The target was cleavage and polyadenylation specificity factor subunit 5: MAAQQHQPIAMVHHQLSAVVSVQRTINLYNLEKYTFGKKEAQMEKDTSVAARLLRMKDMYEREGMRRTVDAVLLVHQHNHPHVLLLQIGNTFFKLPGGRLKPGENEVDGLKRKLTKKLAPNYSNYQLDWEVGELLCQWWRPNFETLQYPYIPPHITRPKECKKIFLVQLPERCVFAVPKNLKLLAVPIFDLYDNASQYGPIISSLPQTLGRFNFTYL

The starting binder was a nanobody: QVQLVESGGGLVQAGGSLRLSCAASGRTFSIKIMGWFRQAPGKEREFVAAIYWRFGYTYYADSVKGRFTISRDNAKNTVYLQMNSLKPEDTAVYYCAASSPYPVMIDDSDVYDYWGQGTQVTVSS

Backbone model:
């Protein structure tokens, strides 16, 4: 179903039995309930896209396909859902997350990357990330910038698989943002049809999130 | 690449009102949030109010809630600060600021990319 144009009303679908669809209900808490602090800068390893792709090729030869896990963290303002994003530099946006270690479990690795990126550094604070369902997957078929939401049929050795999970926030928590980054709360209306600013992955999230029912608390 | 120009400052008696304006020019389509900060002599710059450019959400420092109102006119690329029931402690230089992203820390001056020159507001007792 779906991303395609509507069929004419006269077309007979598979049966119009009333399918009871149980939408997942997701609690969204007001942005004002969260506390945001700063922590030491976390610098990128690569100085350019070319350098990153070269390092990716080198790592591929040793470890195989790169596995990346990212989180969709949701809050609301005035009953509008907002996605938490990190901004690097002046226009580059990314979901919180990162690269898995070889053999690492996806959920454990996502929790580790979220803690590294957003948790306060004090020793007695522990945010227990509630990793929910997989939202979507994207593949990098070649050592190039282009990524696809499917494996192209002729590609047998994709270079990266990125998995994006819904991660539910508790009612309150404390975030610590590396001081060289900005943490943003972007209304999902600004993401829709806006790949020019956010890229194809992040701009696809409003459609992906449309299957959820949100409770605004 | 965005220029902000404040106007409307001046001298007013306690209990009076002033309306500040901030006109934005240049690449204004990139602005997501506009806000007001103020700085009194010998004090640090403090957050006053912010408005989301497209959606109109407003936020206020506790010290000004109920007395100040931030508003916008998108057609004129202008944000306003209506200041009512002014007190001597409101005396400060008021700065307009703009952010091109949607930062979570809207009361932190470090997240604003563009700043005006400031306009003096003096409230006499």
């Amino acid at each position: 179903m779906a991303a395609q144009q509507h069929q004419p009303i006269a077309m007979v679908h598979h049966q119009l039995s009333a399918v009871v669809s149980v939408q997942r209900t997701i609690n969204l808490y007001n942005l004002e309930k969260y506390t945001f602090g700063k922590k030491e800068a976390q610098m990128e390893k690569d100085t350019s896209v070319a350098a990153r792709l070269l390092r990716m090729k080198d790592m591929y030869e040793r470890e195989g396909m790169r596995r990346t896990v990212d989180a969709v963290l949701l809050v609301h303002q005035h009953n509008h859902p907002h996605v938490l994003l990190l901004q690097i530099g002046n226009t580059f946006f990314k979901l919180p997350g990162g690269r898995l270690k070889p053999g690492e479990n996806e959920v454990d690795g996502l929790k580790r990357k979220l803690t590294k990126k957003l948790a306060p550094n004090y020793s007695n604070y522990q945010l227990d990330w509630e990793v929910g369902e997989l939202l979507c997957q994207w593949w990098r078929p070649n050592f190039e910038t282009l990524q696809y939401p499917y494996i192209p049929p002729h590609i047998t050795r994709p270079k990266e698989c990125k998995k994006i999970f819904l991660v539910q926030l508790p009612e309150r928590c404390v975030f610590a943002v590396p001081k060289n980054l900005k943490l943003l709360a972007v209304p999902i209306f600004d993401l829709y049809d806006n790949a020019s600013q956010y890229g194809p992955i992040i701009s696809s999230l409003p459609q992906t999130l449309g299957r959820f029912n949100f409770t605004y608390l | 690449q965005v220029q902000l120009v404040e106007s409307g400052g001046g001298l007013v008696q306690a209990g009076g009102s002033l309306r500040l304006s901030c006109a934005a020019s240049g690449r204004t389509f990139s602005i997501k949030i506009m806000g007001w900060f103020r700085q009194a002599p010998g004090k640090e710059r403090e957050f006053v109010a912010a408005i989301y450019w497209r959606f109109g959400y407003t936020y206020y420092a506790d010290s000004v809630k109920g007395r100040f109102t931030i508003s916008r006119d998108n057609a004129k690329n202008t944000v306003y600060l209506q200041m009512n029931s002014l007190k001597p402690e409101d005396t400060a230089v008021y700065y307009c600021a703009a952010s091109s992203p949607y930062p979570v820390m809207i009361d932190d001056s470090d997240v604003y990319d563009y700043w005006g020159q400031g306009t003096q507001v003096t409230v006499s007792s």

The site combined strands carrying the target's Phe36, Lys38, Gln77 and Lys182 to Pro187 with a loop at His78 and a helix at Phe189 and Asp190. The nanobody met it mainly through its CDR2 and CDR3 loops. Numbering is sequential along each chain and follows no antibody scheme. All structures and outcomes were computed, and none was confirmed by experiment.

## Step 1: Positions 57, 102 and 108

Mutating the binder's tyrosine 57 to lysine, tyrosine 102 to lysine and aspartate 108 to methionine together hurt predicted binding severely. On the target, Tyr57 had engaged Gln77, His78 and His80, Tyr102 had lain against Val186, Pro187 and Asp190, and Asp108 had paired with Lys38. The variant could not be placed reliably, and no single mutation could be blamed.

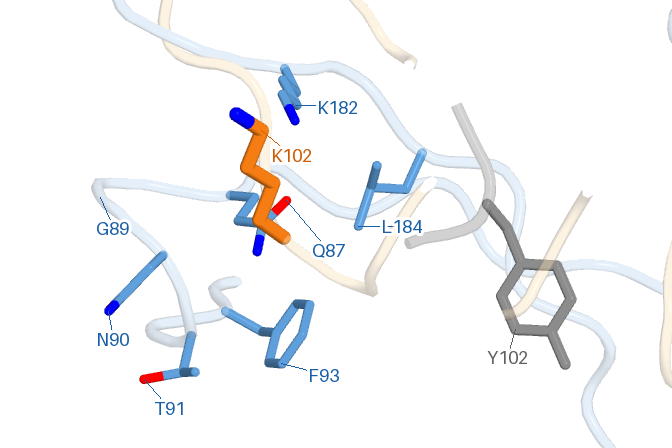
Tyrosine 102 to lysine, overlaid on the earlier pose near target Gln87, Phe93 and Leu184, with the old side chain gray, the new orange and target residues blue. In every panel, a dashed line is a polar contact in that particular model; a bond that most other predictions lack is treated as absent in the text.

## Step 2: Position 54

The arginine 54 to serine variant was predicted to perform on par with the current lead, still the starting design. This CDR2 arginine only grazed the target's Asp190, so there was apparently little to lose when serine made no lasting contact.

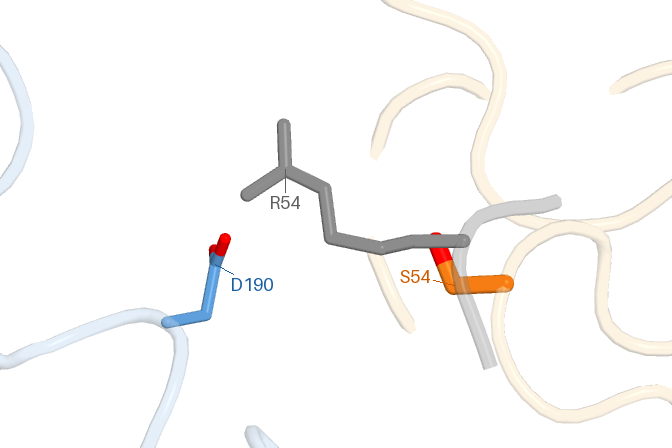
Arginine 54 to serine, with target Asp190.

## Step 3: Position 55

Changing phenylalanine 55 to leucine gave a tighter predicted binder, which became the current lead. Both side chains rested against the target's Pro187 and Phe189, so this nonpolar patch did not require an aromatic partner. The binder's Tyr57 also gained a hydrogen bond to the target's Gln77 backbone, suggesting that the smaller leucine let CDR2 settle better.

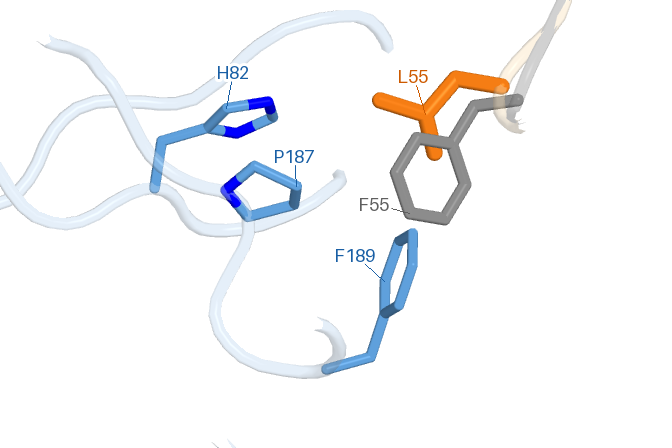
Phenylalanine 55 to leucine, with target His82, Pro187 and Phe189.

## Step 4: Position 102

With tyrosine 102 changed to methionine, computed affinity was far lower than the current lead's. Methionine preserved this CDR3 position's backbone hydrogen bond to the target's Ala185 but lost the contacts with Val186, Pro187 and Asp190. A flexible chain seemed a poor substitute for a broad, rigid ring.

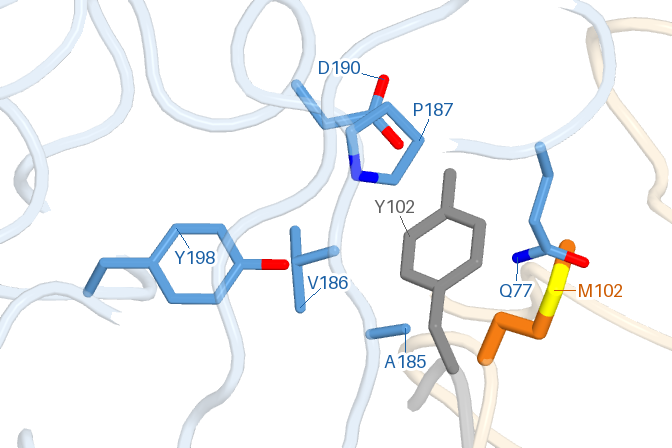
Tyrosine 102 to methionine, with target Ala185, Val186, Pro187 and Asp190.

## Step 5: Positions 55, 59 and 104

For the variant combining leucine 55 to tyrosine, tyrosine 59 to histidine and valine 104 to proline, predicted affinity fell sharply. The pose shifted, with Tyr55 hydrogen bonding to the target's backbone at Phe189 and Asp190, and His59 trading the target's Gln77 for His78. Pro104 lost valine's contacts with target Leu184 and Ala185 and its backbone hydrogen bond to Leu183. Proline has no amide hydrogen to donate, making it a plausible but unproven culprit.

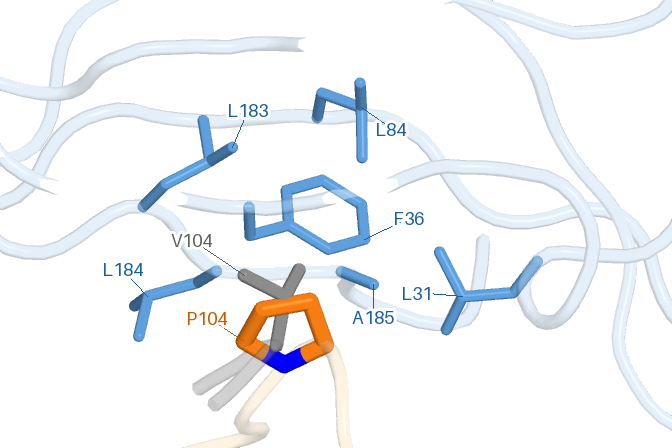
Valine 104 to proline, with target Leu31, Phe36 and Leu183 to Ala185.

## Step 6: Positions 55, 102 and 110

Leucine 55 to glutamate, tyrosine 102 to leucine and aspartate 110 to asparagine together made a much weaker predicted binder, with no dependable placement on the target. The set put a charge where leucine had met a nonpolar patch, removed the Tyr102 ring and neutralized a partner of the target's Lys38. Any of these could have contributed.

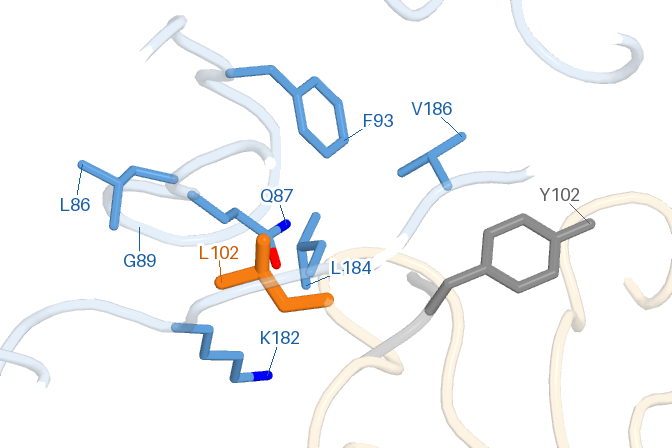
Tyrosine 102 to leucine, overlaid on the earlier pose near target Phe93, Leu184 and Val186.

## Step 7: Positions 54, 59 and 110

Arginine 54 to tyrosine, tyrosine 59 to tryptophan and aspartate 110 to tyrosine, tried together, appeared to hurt predicted binding. Position 54 lost the contact it now had with the target's Phe189, and Trp59 merely brushed Gln77 where tyrosine had hydrogen bonded. Tyr110 leaned on the target's Lys182, giving up the salt bridge to Lys38. The added rings apparently failed to repay these losses.

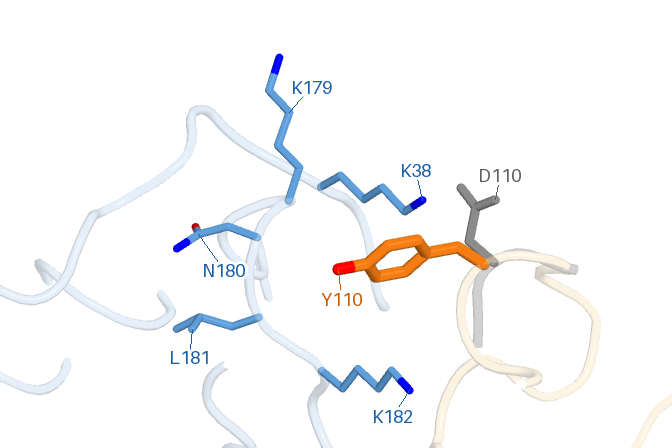
Aspartate 110 to tyrosine, with target Lys38 and Lys179 to Lys182.

## Step 8: Position 103

The proline 103 to isoleucine variant outperformed the current lead in the prediction and replaced it. Proline had only light contact with the target's Leu183 and Leu184, and isoleucine added an equally faint one with Lys182. These contacts did not explain the gain, though releasing proline's backbone constraint may have helped CDR3.

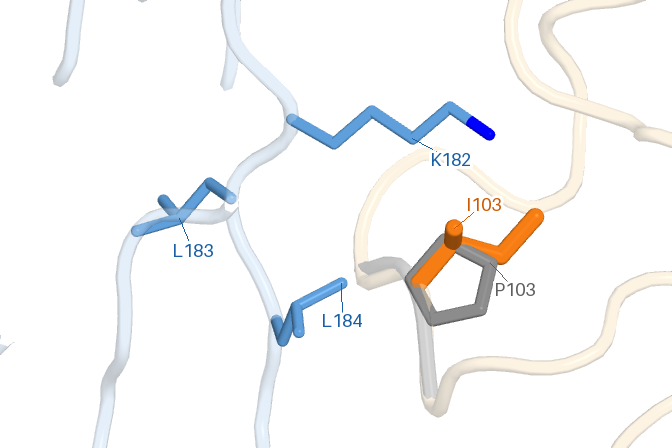
Proline 103 to isoleucine, with target Lys182, Leu183 and Leu184.

## Step 9: Positions 101, 104 and 110

Combining proline 101 to isoleucine, valine 104 to isoleucine and aspartate 110 to threonine gave a looser predicted binder. Ile101 kept the target's Leu184 and exchanged Gln87 for Phe93, while Ile104 reproduced valine's contacts. Neutral Thr110 lost the salt bridge to target Lys38, and the binder's Val111 lost its backbone hydrogen bond to target Lys182. Those polar losses offered a possible explanation, although no mutation was isolated.

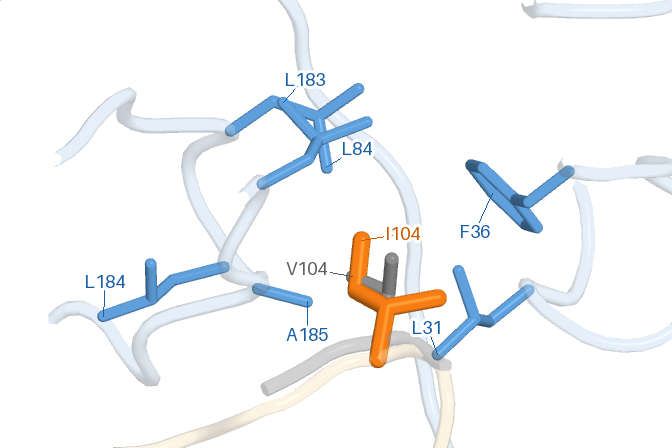
Valine 104 to isoleucine, with target Leu31, Phe36 and Leu183 to Ala185.

## Step 10: Position 55

With leucine 55 changed to threonine, computed affinity was lower. Threonine still reached the target's Phe189, but the binder's Tyr57 lost its hydrogen bond to the target's Gln77 backbone. Since leucine had also beaten phenylalanine, a medium-sized nonpolar side chain seemed the best fit.

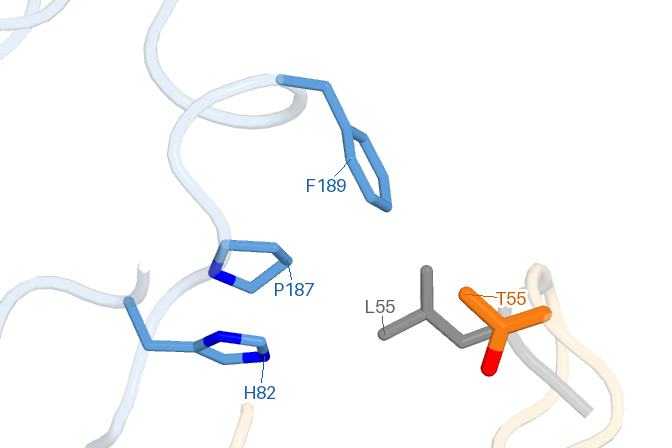
Leucine 55 to threonine, with target His82, Pro187 and Phe189.

## Step 11: Position 111

For valine 111 to glutamate, predicted affinity stayed level, and the mutation was not kept. The backbone hydrogen bond to the target's Lys182 survived, and Glu111 formed a salt bridge with Lys38 while the binder's Asp110 lost its own. One acid had apparently just replaced another.

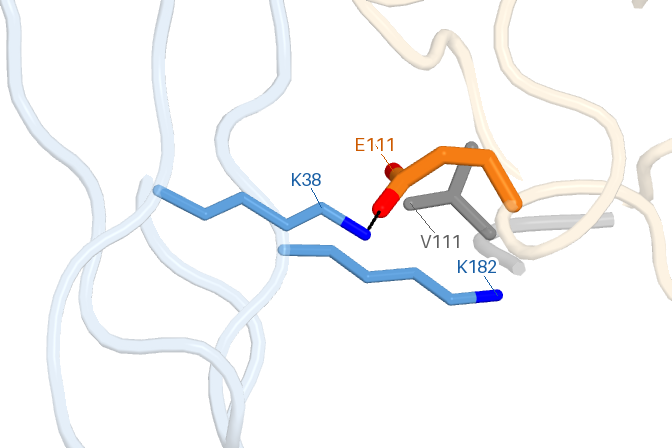
Valine 111 to glutamate, with target Lys38 and Lys182.

## Step 12: Position 59

Tyrosine 59 to valine was predicted to bind about as well as the current lead, which stayed in place. Tyrosine had touched the target's Glu32 and hydrogen bonded to Gln77, whereas valine made no consistent contact. Those interactions seemed to contribute little.

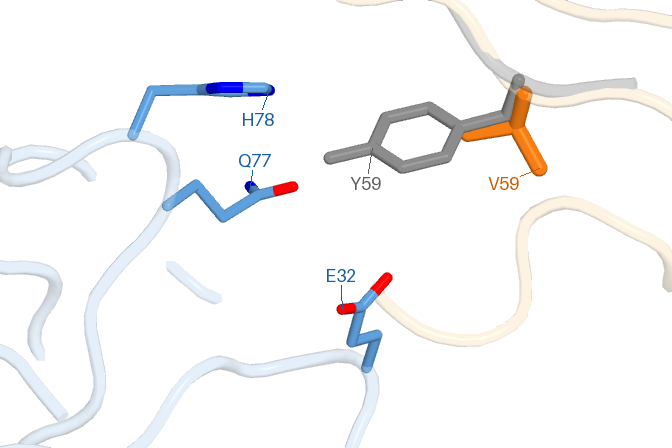
Tyrosine 59 to valine, with target Glu32, Gln77 and His78.

## Step 13: Position 102

Tyrosine 102 to lysine, this time alone, badly hurt predicted binding. Tyrosine had covered the target's Val186, Pro187 and Asp190, but the lysine variant found no trustworthy pose. As with methionine, losing the ring was the likely cause, and a positive charge did not compensate despite the nearby aspartate.

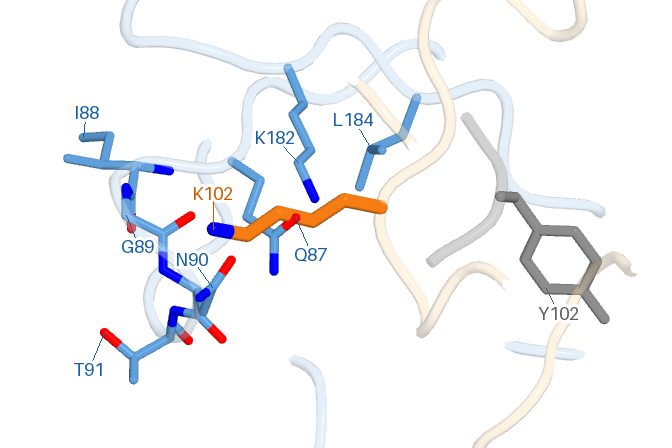
Tyrosine 102 to lysine, overlaid on the earlier pose near target Gln87, Lys182 and Leu184.

## Step 14: Position 108

The aspartate 108 to arginine variant performed worse than the current lead in the prediction. Arginine still touched the target's Lys38, but the salt bridge gave way to positive charges side by side, probably turning attraction into repulsion.

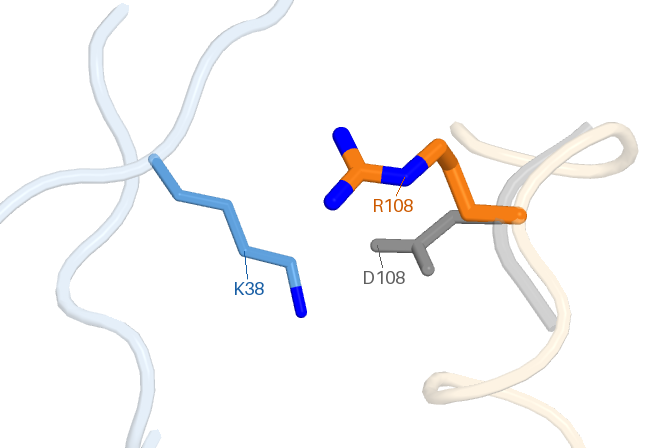
Aspartate 108 to arginine, with target Lys38.

## Step 15: Position 59

Changing tyrosine 59 to phenylalanine gave a predicted binder about as tight as the current lead, and it was not adopted. Without the hydroxyl, the hydrogen bond to the target's Gln77 became a glancing contact, and the Glu32 contact disappeared. Like valine, phenylalanine suggested that this position was tolerant.

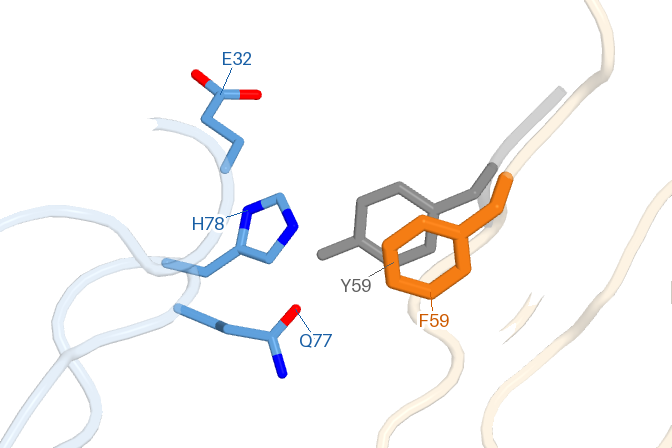
Tyrosine 59 to phenylalanine, with target Glu32, Gln77 and His78.

## Step 16: Positions 57, 101 and 110

With tyrosine 57 to tryptophan, proline 101 to alanine and aspartate 110 to glutamate, computed affinity was higher, and all three were kept. Trp57 gave up the hydrogen bond to the target's Gln77 backbone but spread across Gln77, His78, His80 and His82. Ala101 retained target Leu184 while losing Gln87, and Glu110 preserved the Lys38 salt bridge. The binder's Tyr59 left target Glu32 and gained a hydrogen bond to His78. Tryptophan's wider coverage may have helped, but the gain belonged to the set.

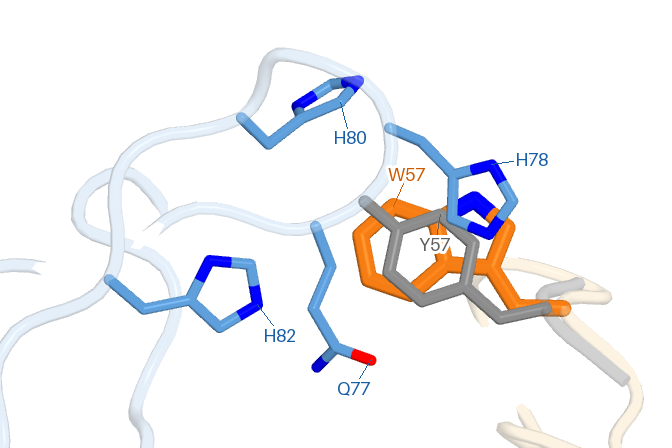
Tyrosine 57 to tryptophan, with target Gln77, His78, His80 and His82.

## What the predictions favored

The best design carried Leu55, Trp57, Ala101, Ile103 and Glu110. It had a confidently modelled interface and was predicted to bind far better than the start.

Final sequence: QVQLVESGGGLVQAGGSLRLSCAASGRTFSIKIMGWFRQAPGKEREFVAAIYWRLGWTYYADSVKGRFTISRDNAKNTVYLQMNSLKPEDTAVYYCAASSAYIVMIDDSEVYDYWGQGTQVTVSS

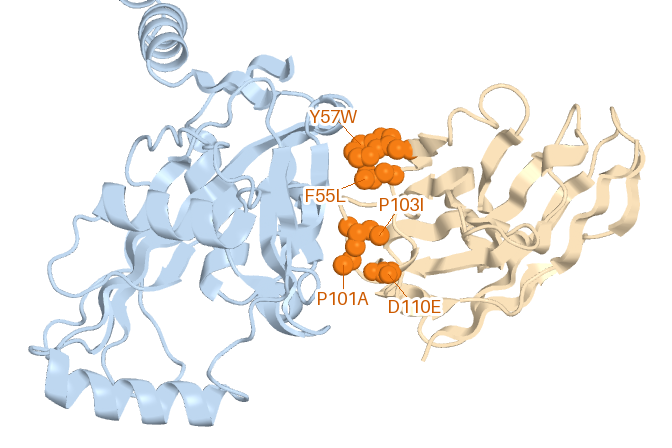
The final complex, with the target pale blue, the binder pale orange and side chains differing from the start as orange spheres.

The predictions favored a CDR3 lying along the target's Lys182 to Pro187 strand, held by backbone hydrogen bonds from binder positions 102, 104 and 111. Tyrosine at 102 was the clearest requirement. Nonpolar Val104 and Met105 covered the target's Phe36, and isoleucine was preferred to proline at 103. The target's lysines called for acids, with binder positions 108 and 110 facing Lys38 and 113 facing Lys182.

In CDR2, the predictions favored leucine at 55 against the target's Phe189 and, less certainly, tryptophan at 57 against its histidines. Positions 54 and 59 tolerated smaller side chains. The changes to avoid were methionine or lysine at 102, a positive charge at 108 and threonine at 55. Proline at 104 and neutral residues at 110 were also suspect, though tested only alongside other mutations.